Designing a nanobody against a PadR domain

A protein surface that mixes small nonpolar side chains with long charged ones poses a chemical problem: a binder must cover the former without stranding the latter away from water or a partner. Such a site, built from helices and loops, lies on the transcription regulator PadR N-terminal domain-containing protein of Virgisporangium aliadipatigenens. Every structure and outcome here is a computed prediction, and none has been measured.

Target sequence: MRRTTATMKVLTLLAKAGVEDRLWGRRICQLTNLGPGSVYPILERLEREGFVRGYRETEAPSGRPRRRYYELTRDGRLELAEAHATSVRATNGARRSTSFGWAP

Starting nanobody: QVQLQESGGGLVQPGGSLRLSCAASGSTLSDYFNGWYRQAPGKQREPVAISFNPRVIEYAEPVKGRFTISRDNAQNKVYLQMNSLKPEDTAVYYCWLFQVSTLKTSWGQGTQVTVSS

Folding the sequences together gives this model.
């Protein structure tokens, strides 16, 4: 995973979120103070890499489109923890230490 | 920068319990992810328990069901309750905090836990 400041801001924000604090693209832009030209490509890459999942709102209030919410996957949370540990492992053929023995 | 001090380590028999604590000074805990890592002799530091928010806590498989992470906001402390201790749990245990607003990580100096008869 690429660990730019903008990417880490988005990951960190998603890691703080719970079900009641669901985040959609425009809200992520507002809370990170990043533009859509930065946030949406970041979310697309993170989804492709399996660190984030998107899902649609099932019921939307009248007068607006359904939102696409984003959340971290388990792999995304663990990758964030590794990024902030003092030890970042080269992953060429070796298991990362932050993935050691994590419960499924 | 937050200063971290662990305590509560020591020598304990297999099957025993210890409660580690980590005192944070210089800021409140509300802006932090928190966790515990450990390092056994000759091994790399590994995660034990990480709390991302009150509803999202991850435990390493060898400790799940035996260890519980918690915190006390009034005392500005993070805890690791370790039950049913095994010789394999012998390590130096480190408190870990990540401040979300600054993207900065803080480590304690470590506390030794030894599980031996």
């Amino acid at each position: 995973m690429r660990r730019t400041t903008a990417t880490m801001k988005v990951l960190t924000l998603l890691a703080k979120a719970g079900v009641e604090d669901r985040l959609w693209g425009r809200r992520i832009c507002q809370l990170t103070n990043l533009g859509p030209g930065s946030v949406y490509p970041i979310l697309e890459r993170l989804e492709r890499e399996g660190f984030v999942r998107g899902y649609r709102e099932t019921e939307a209030p009248s007068g607006r489109p359904r939102r696409r919410y984003y959340e971290l996957t388990r792999d995304g949370r663990l990758e964030l923890a590794e990024a902030h540990a003092t030890s970042v492992r080269a992953t060429n053929g070796a298991r990362r230490s932050t993935s050691f023995g994590w419960a499924p | 920068q937050v200063q971290l001090q662990e305590s509560g380590g020591g020598l304990v028999q297999p099957g025993g319990s210890l409660r580690l604590s980590c005192a944070a000074s210089g800021s409140t805990l509300s802006d932090y992810f928190n966790g515990w890592y450990r390092q056994a002799p000759g091994k790399q530091r590994e995660p034990v328990a990480i709390s991302f928010n009150p509803r999202v806590i991850e435990y390493a498989e060898p400790v799940k069901g035996r260890f519980t992470i918690s915190r006390d906001n009034a005392q500005n402390k993070v805890y690791l309750q370790m039950n049913s201790l095994k010789p394999e749990d012998t390590a130096v245990y480190y408190c870990w905090l990540f401040q979300v607003s600054t993207l900065k990580t803080s480590w304690g100096q470590g506390t030794q836990v030894t599980v031996s008869s």

Numbering runs sequentially along each chain and follows no antibody scheme. Swaps are always in the binder, and each variant is made from the running best and compared with it.

We begin with V56I in CDR2, where the valine rests against target R77. Were the binder to take on this swap, the predicted result would be essentially no change in binding. Isoleucine keeps the same contact, while binder R55 loses its salt bridge to target E20. The extra carbon seems to add nothing useful, and valine stays.

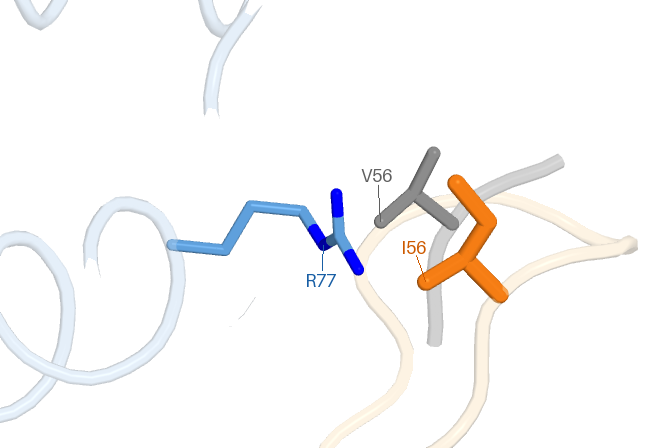
V56I beside target R77, with the old side chain in gray, the new one in orange and target residues in blue. These views use one predicted model apiece and draw its polar contacts as dashes; only those that persist from model to model count as bonds in the text.

T105S removes a methyl group from a CDR3 threonine that hydrogen-bonds to the backbone of target H84. Given this swap, the binder is predicted to bind better. Serine only grazes H84, so the contacts do not explain the gain. T105S is carried forward.

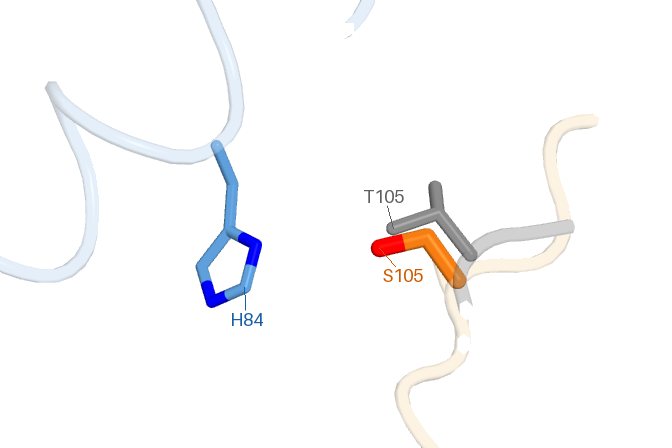
T105S beside target H84.

R55D reverses the charge of the CDR2 arginine that pairs with target E20. The swap is predicted to stabilize the complex. Aspartate finds no lasting partner, which suggests that the salt bridge is worth little. A negative charge may better suit a site bearing target K16, R74 and R77. R55D joins the running best.

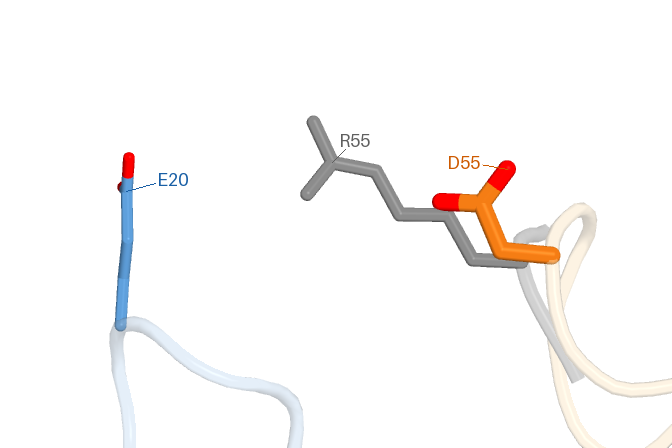
R55D beside target E20.

The next variant combines F33I and L103G. In CDR1, F33 lies on target T12, A15 and K16, and in CDR3, L103 lies on target K9 and T12. With both swaps, predicted binding would be about the same. Isoleucine just brushes the ring's former partners, while glycine makes a backbone hydrogen bond with target G101. Binder N53 gains packing on target K16 and bonds to the backbone of A15 and A17. Gains may offset losses, and neither swap is kept.

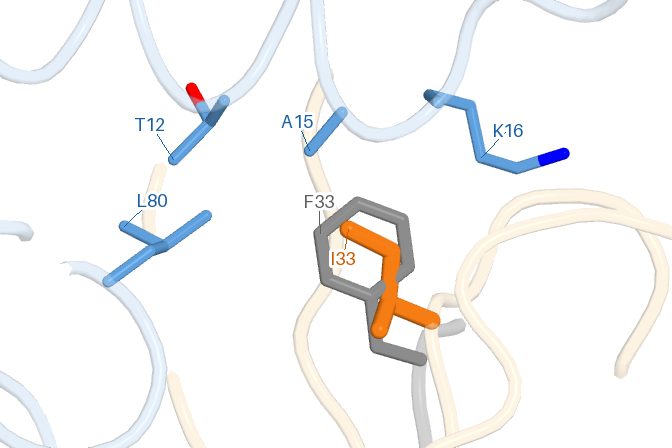
F33I with target T12, A15, K16 and L80.

F98N replaces a CDR3 ring that packs against target T12 and H84. The binder is expected to bind much as before. Asparagine hardly reaches H84, but binder S105 gains a hydrogen bond to that histidine, perhaps making up for the lost packing. The running best keeps F98.

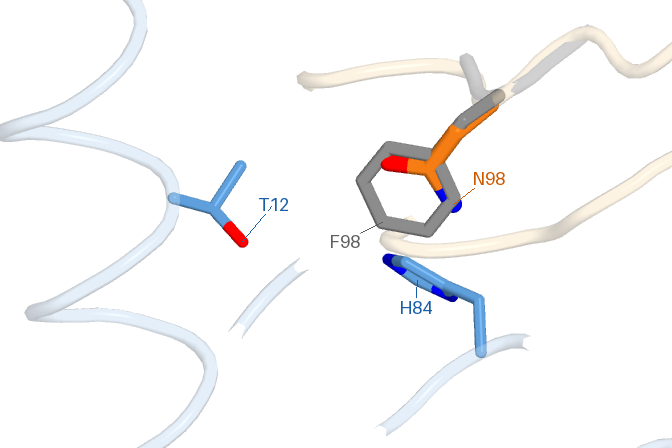
F98N with target T12 and H84.

F98T replaces the same ring over target T12 and H84 with threonine. This swap is predicted to destabilize the complex greatly. Threonine holds on to H84 but not T12, and the binder shifts. Since asparagine is tolerated, losing the ring cannot be the whole reason, and threonine's branch near the backbone may fit poorly. The swap is dropped.

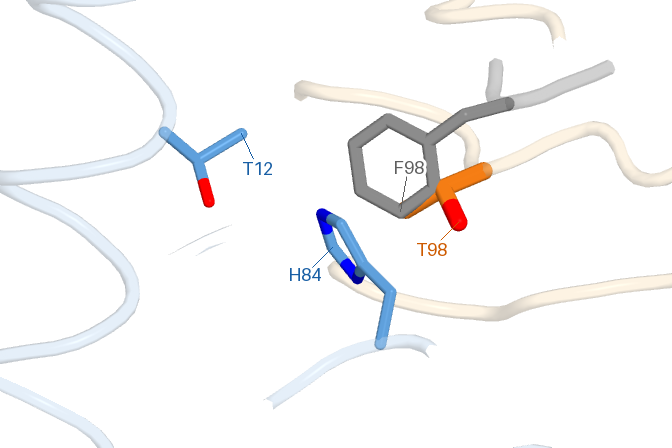
F98T with target T12 and H84.

I50R alters a CDR2 isoleucine that sits on target A81. Were the binder to take it on, the predicted result would be a large loss of binding. No reliable binding arrangement emerges. A long, charged side chain probably finds neither room nor a partner against this alanine, so I50 remains.

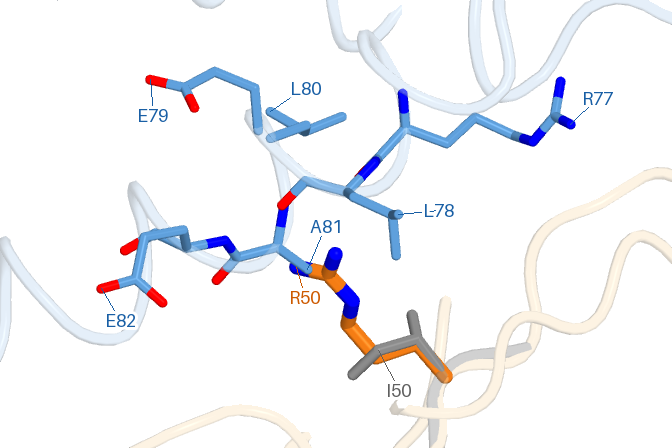
I50R, overlaid on the earlier pose, near target R77, L80, A81 and E82.

S101R changes a CDR3 serine that has no persistent contact with the target. Given arginine here, the binder is predicted to bind about as well. The new side chain also finds no steady partner, presumably because it faces water. Serine is retained.

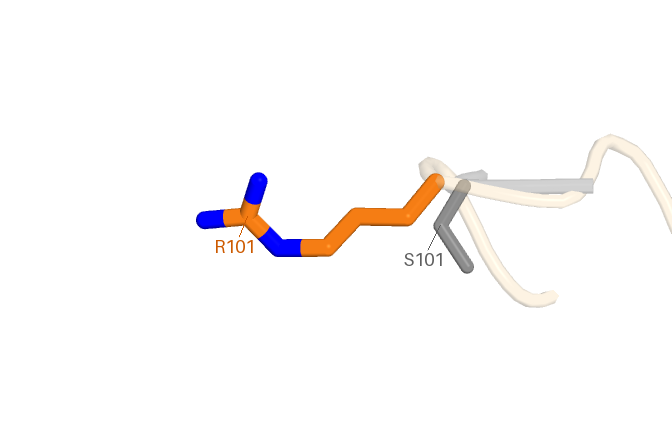
S101R, with no target residue near enough to draw.

V100F enlarges a CDR3 valine that nestles against target T12 and K16. The computed outcome is a less stable complex. The ring touches the same residues, but the binder moves. Its F33, N53 and W96 gain contacts, while framework residues Y37 and P47 lose hold of target A81. The ring is probably too bulky for the original seating, and valine stays.

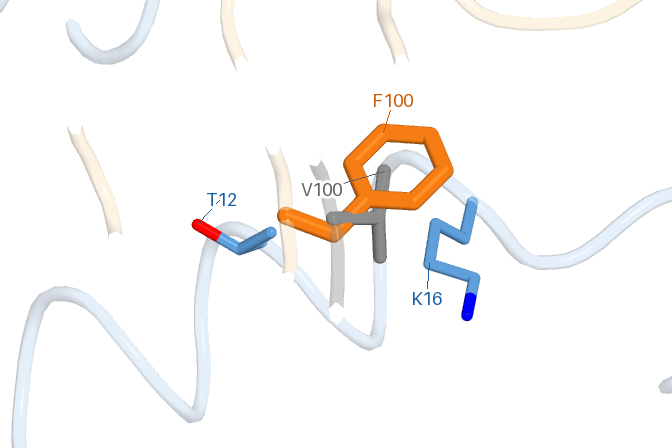
V100F with target T12 and K16.

D31S and F33Y come together in CDR1, where D31 forms a salt bridge with target K16 and F33 covers target T12, A15 and K16. With this pair, the predicted result would be a large loss of binding. Serine has no steady contact, and tyrosine only skims target A15, L72, R77 and A81. The binder shifts, its Y37 and P47 leaving A81 as its E46 and P47 meet the target's tail. Either swap could be responsible, and neither is kept.

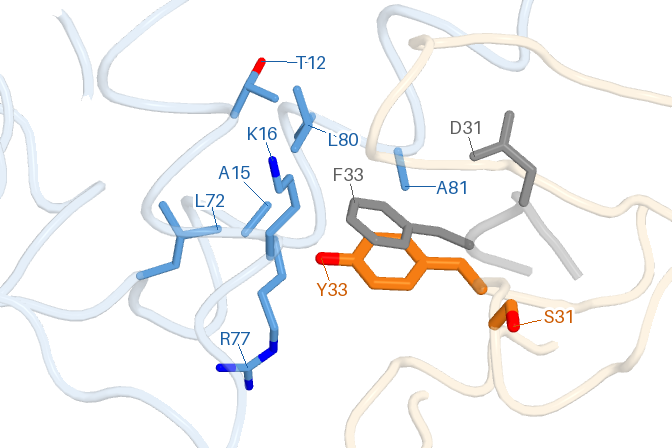
D31S and F33Y with target T12, A15, K16, R77 and A81.

F33Y alone adds just a hydroxyl to the ring on target T12, A15 and K16. The binder is predicted to bind worse. It adopts a different pose, with tyrosine weakly touching target A15, L72 and L80. The hydroxyl may be hard to accommodate against this patch, and the steeper fall of the pair suggests that binder D31 also contributes. F33Y is set aside.

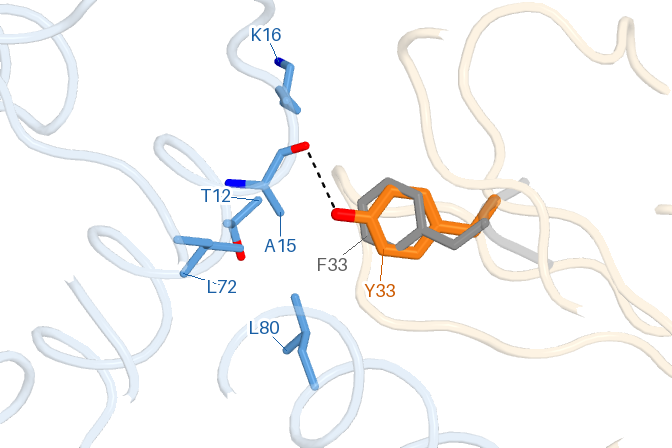
F33Y with target T12, A15, K16, L72 and L80.

F52N puts a small amide in place of the CDR2 ring that spans target A15 and R77. It is predicted to destabilize the complex severely. No dependable pose is found, probably because asparagine cannot cover the alanine and the arginine's hydrocarbon stem. The swap is discarded.

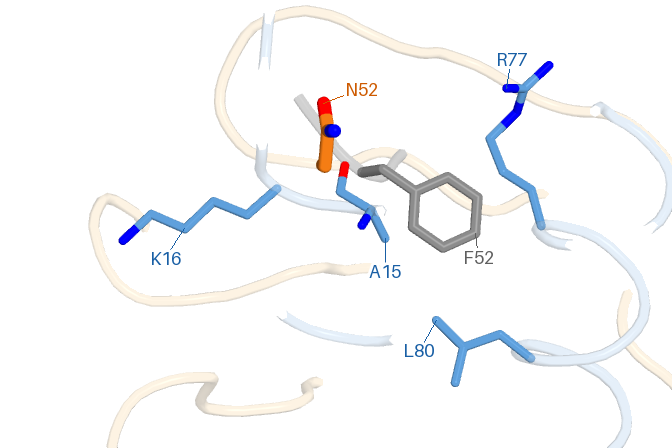
F52N, overlaid on the earlier pose, near target A15, K16, R77 and L80.

F52E puts an acid in place of that ring on target A15 and R77. Were the binder to take it on, the predicted result would be a large loss of binding. Again no convincing pose forms. Glutamate could in principle pair with R77, but nonpolar cover appears to matter more here, and the swap is not kept.

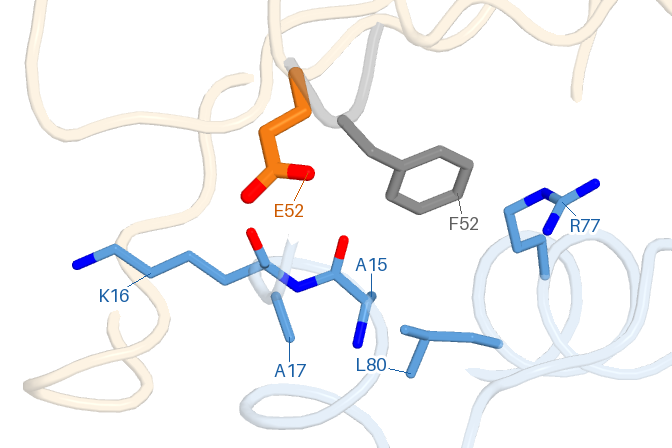
F52E, overlaid on the earlier pose, near target A15, K16, R77 and L80.

F33R brings a positive charge to the position covering target T12, A15 and K16. With it, the binder is expected to bind far worse. The complex has no well-defined arrangement. Burying a charge beside the like-charged K16 is a plausible cause, and the running best is unchanged.

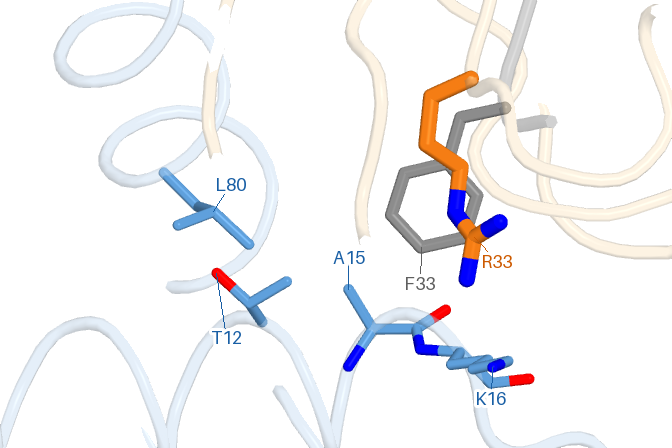
F33R with target T12, A15, K16 and L80.

Now F52W is paired with L103G, replacing the phenylalanine on target A15 and R77 and the leucine on target K9 and T12. Together they are predicted to stabilize the complex. Tryptophan keeps the old contacts and extends to target L80 and A81, while glycine bonds backbone to backbone with target F100 and G101. Binder N53 gains bonds to the backbone of target A15 and A17, and binder F98 meets target F100. Broader nonpolar cover and a more adaptable CDR3 may both help, though neither swap is tested alone. Both are carried forward.

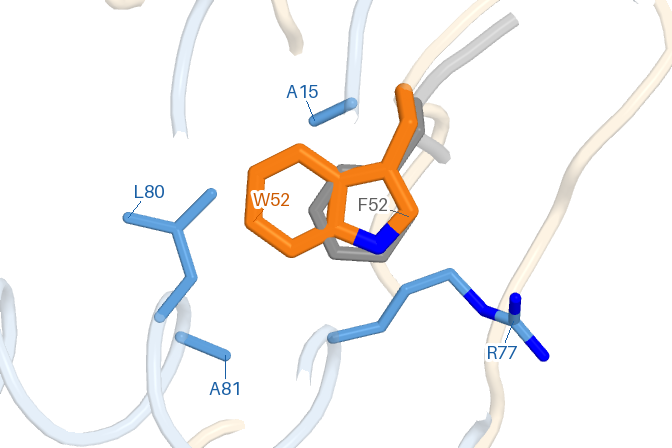
F52W with target A15, R77, L80 and A81.

F33I now comes by itself, replacing the ring on target T12, A15 and K16. Were the binder to take it on, the predicted result would be improved binding. Isoleucine packs only against K16, and binder N53 settles onto target K16, A17 and G18. Binder Y37 loses its packing on target A81, and binder E58 its salt bridge to target R74. With the larger W52 present, a smaller nonpolar residue may let CDR2 sit closer. F33I enters the running best.

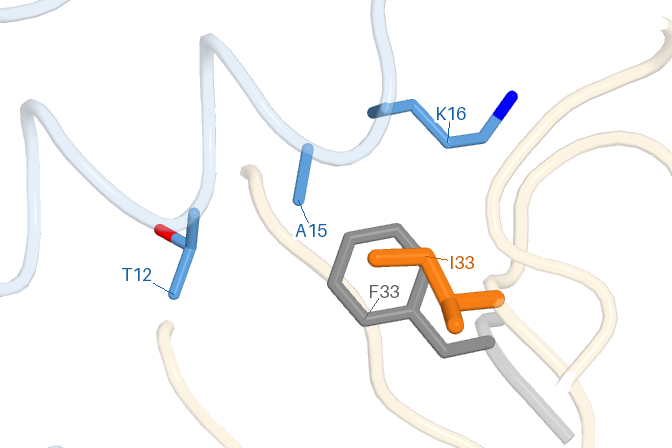
F33I with target T12, A15 and K16.

V56I returns in this altered setting, where the valine still touches target R77. The binder is predicted to bind far worse. Isoleucine keeps that contact, but the pose shifts. Binder P47 meets target W102, while binder F98 leaves target F100 and binder V100 loses its backbone bond to target W102. A carbon tolerated earlier may no longer fit now that binder W52 also leans on R77. V56 stays.

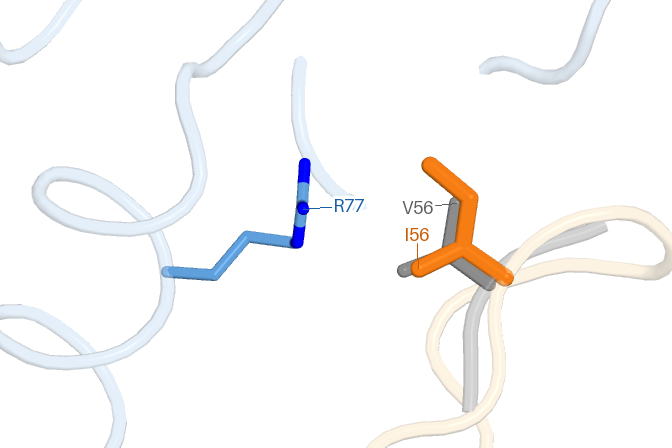
V56I beside target R77.

I33L and V100E are made together. Binder I33 touches target K16, while binder V100 packs on target T12, L13 and K16 and bonds through its backbone to target W102. The pair is predicted to destabilize the complex greatly. Leucine keeps K16, and glutamate forms a salt bridge with it and still touches T12, but L13 and W102 are lost. The binder shifts, gaining some contacts while its W52 leaves target R77 and its R45 leaves target V88. The new bridge apparently cannot repay the disruption, although blame cannot be assigned to either swap. Both are dropped.

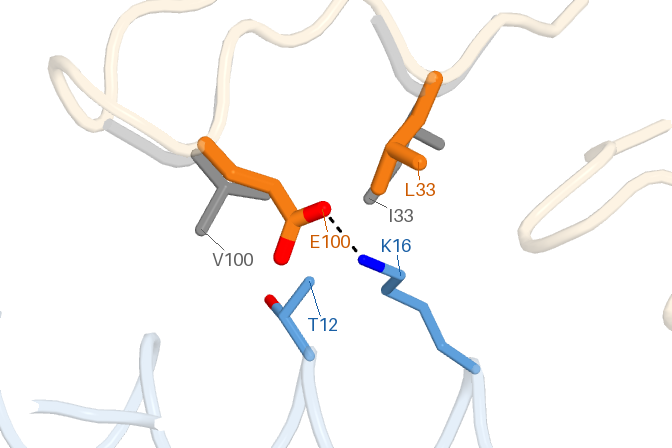
I33L and V100E with target T12 and K16, the old binder overlaid on the new pose.

The best design overall carries F33I, F52W, R55D, L103G and T105S. It has a confidently modelled interface and is predicted to bind far better than the starting nanobody.

Final sequence: QVQLQESGGGLVQPGGSLRLSCAASGSTLSDYINGWYRQAPGKQREPVAISWNPDVIEYAEPVKGRFTISRDNAQNKVYLQMNSLKPEDTAVYYCWLFQVSTGKSSWGQGTQVTVSS

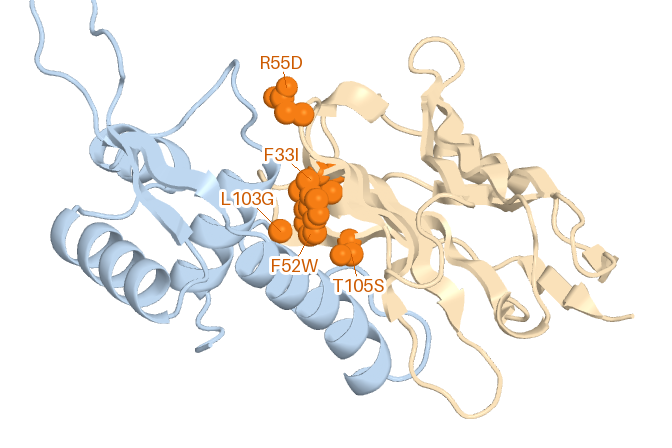
The final complex, with the target in pale blue, the binder in pale orange and side chains that differ from the start as orange spheres.

For this target, the predictions favor nonpolar cover of the patch formed by A15, R77, L80 and A81, supplied by a large aromatic at binder position 52 and isoleucine at 50. Around it they favor compact nonpolar side chains: valine at 56 on target R77, valine at 100 on target T12, L13 and K16, and, once W52 and G103 are present, isoleucine at 33.

The favored design surrounds this core with polar contacts. Binder N53 and D55 bond to the target backbone at A15, A17 and V19, binder E58 pairs with target R77, and S105 bonds to target H84. CDR3, with glycine at 103, follows the backbone of the target's tail from G101 to P104, while the framework rests on target A81, A85, V88 and R89.

The predictions disfavor arginine at binder positions 33 and 50, tyrosine at 33, asparagine or glutamate at 52, threonine at 98, and extra bulk at 100 or, in the final setting, at 56. They also give little reason to prize a salt bridge for its own sake, especially where it comes at the expense of close packing.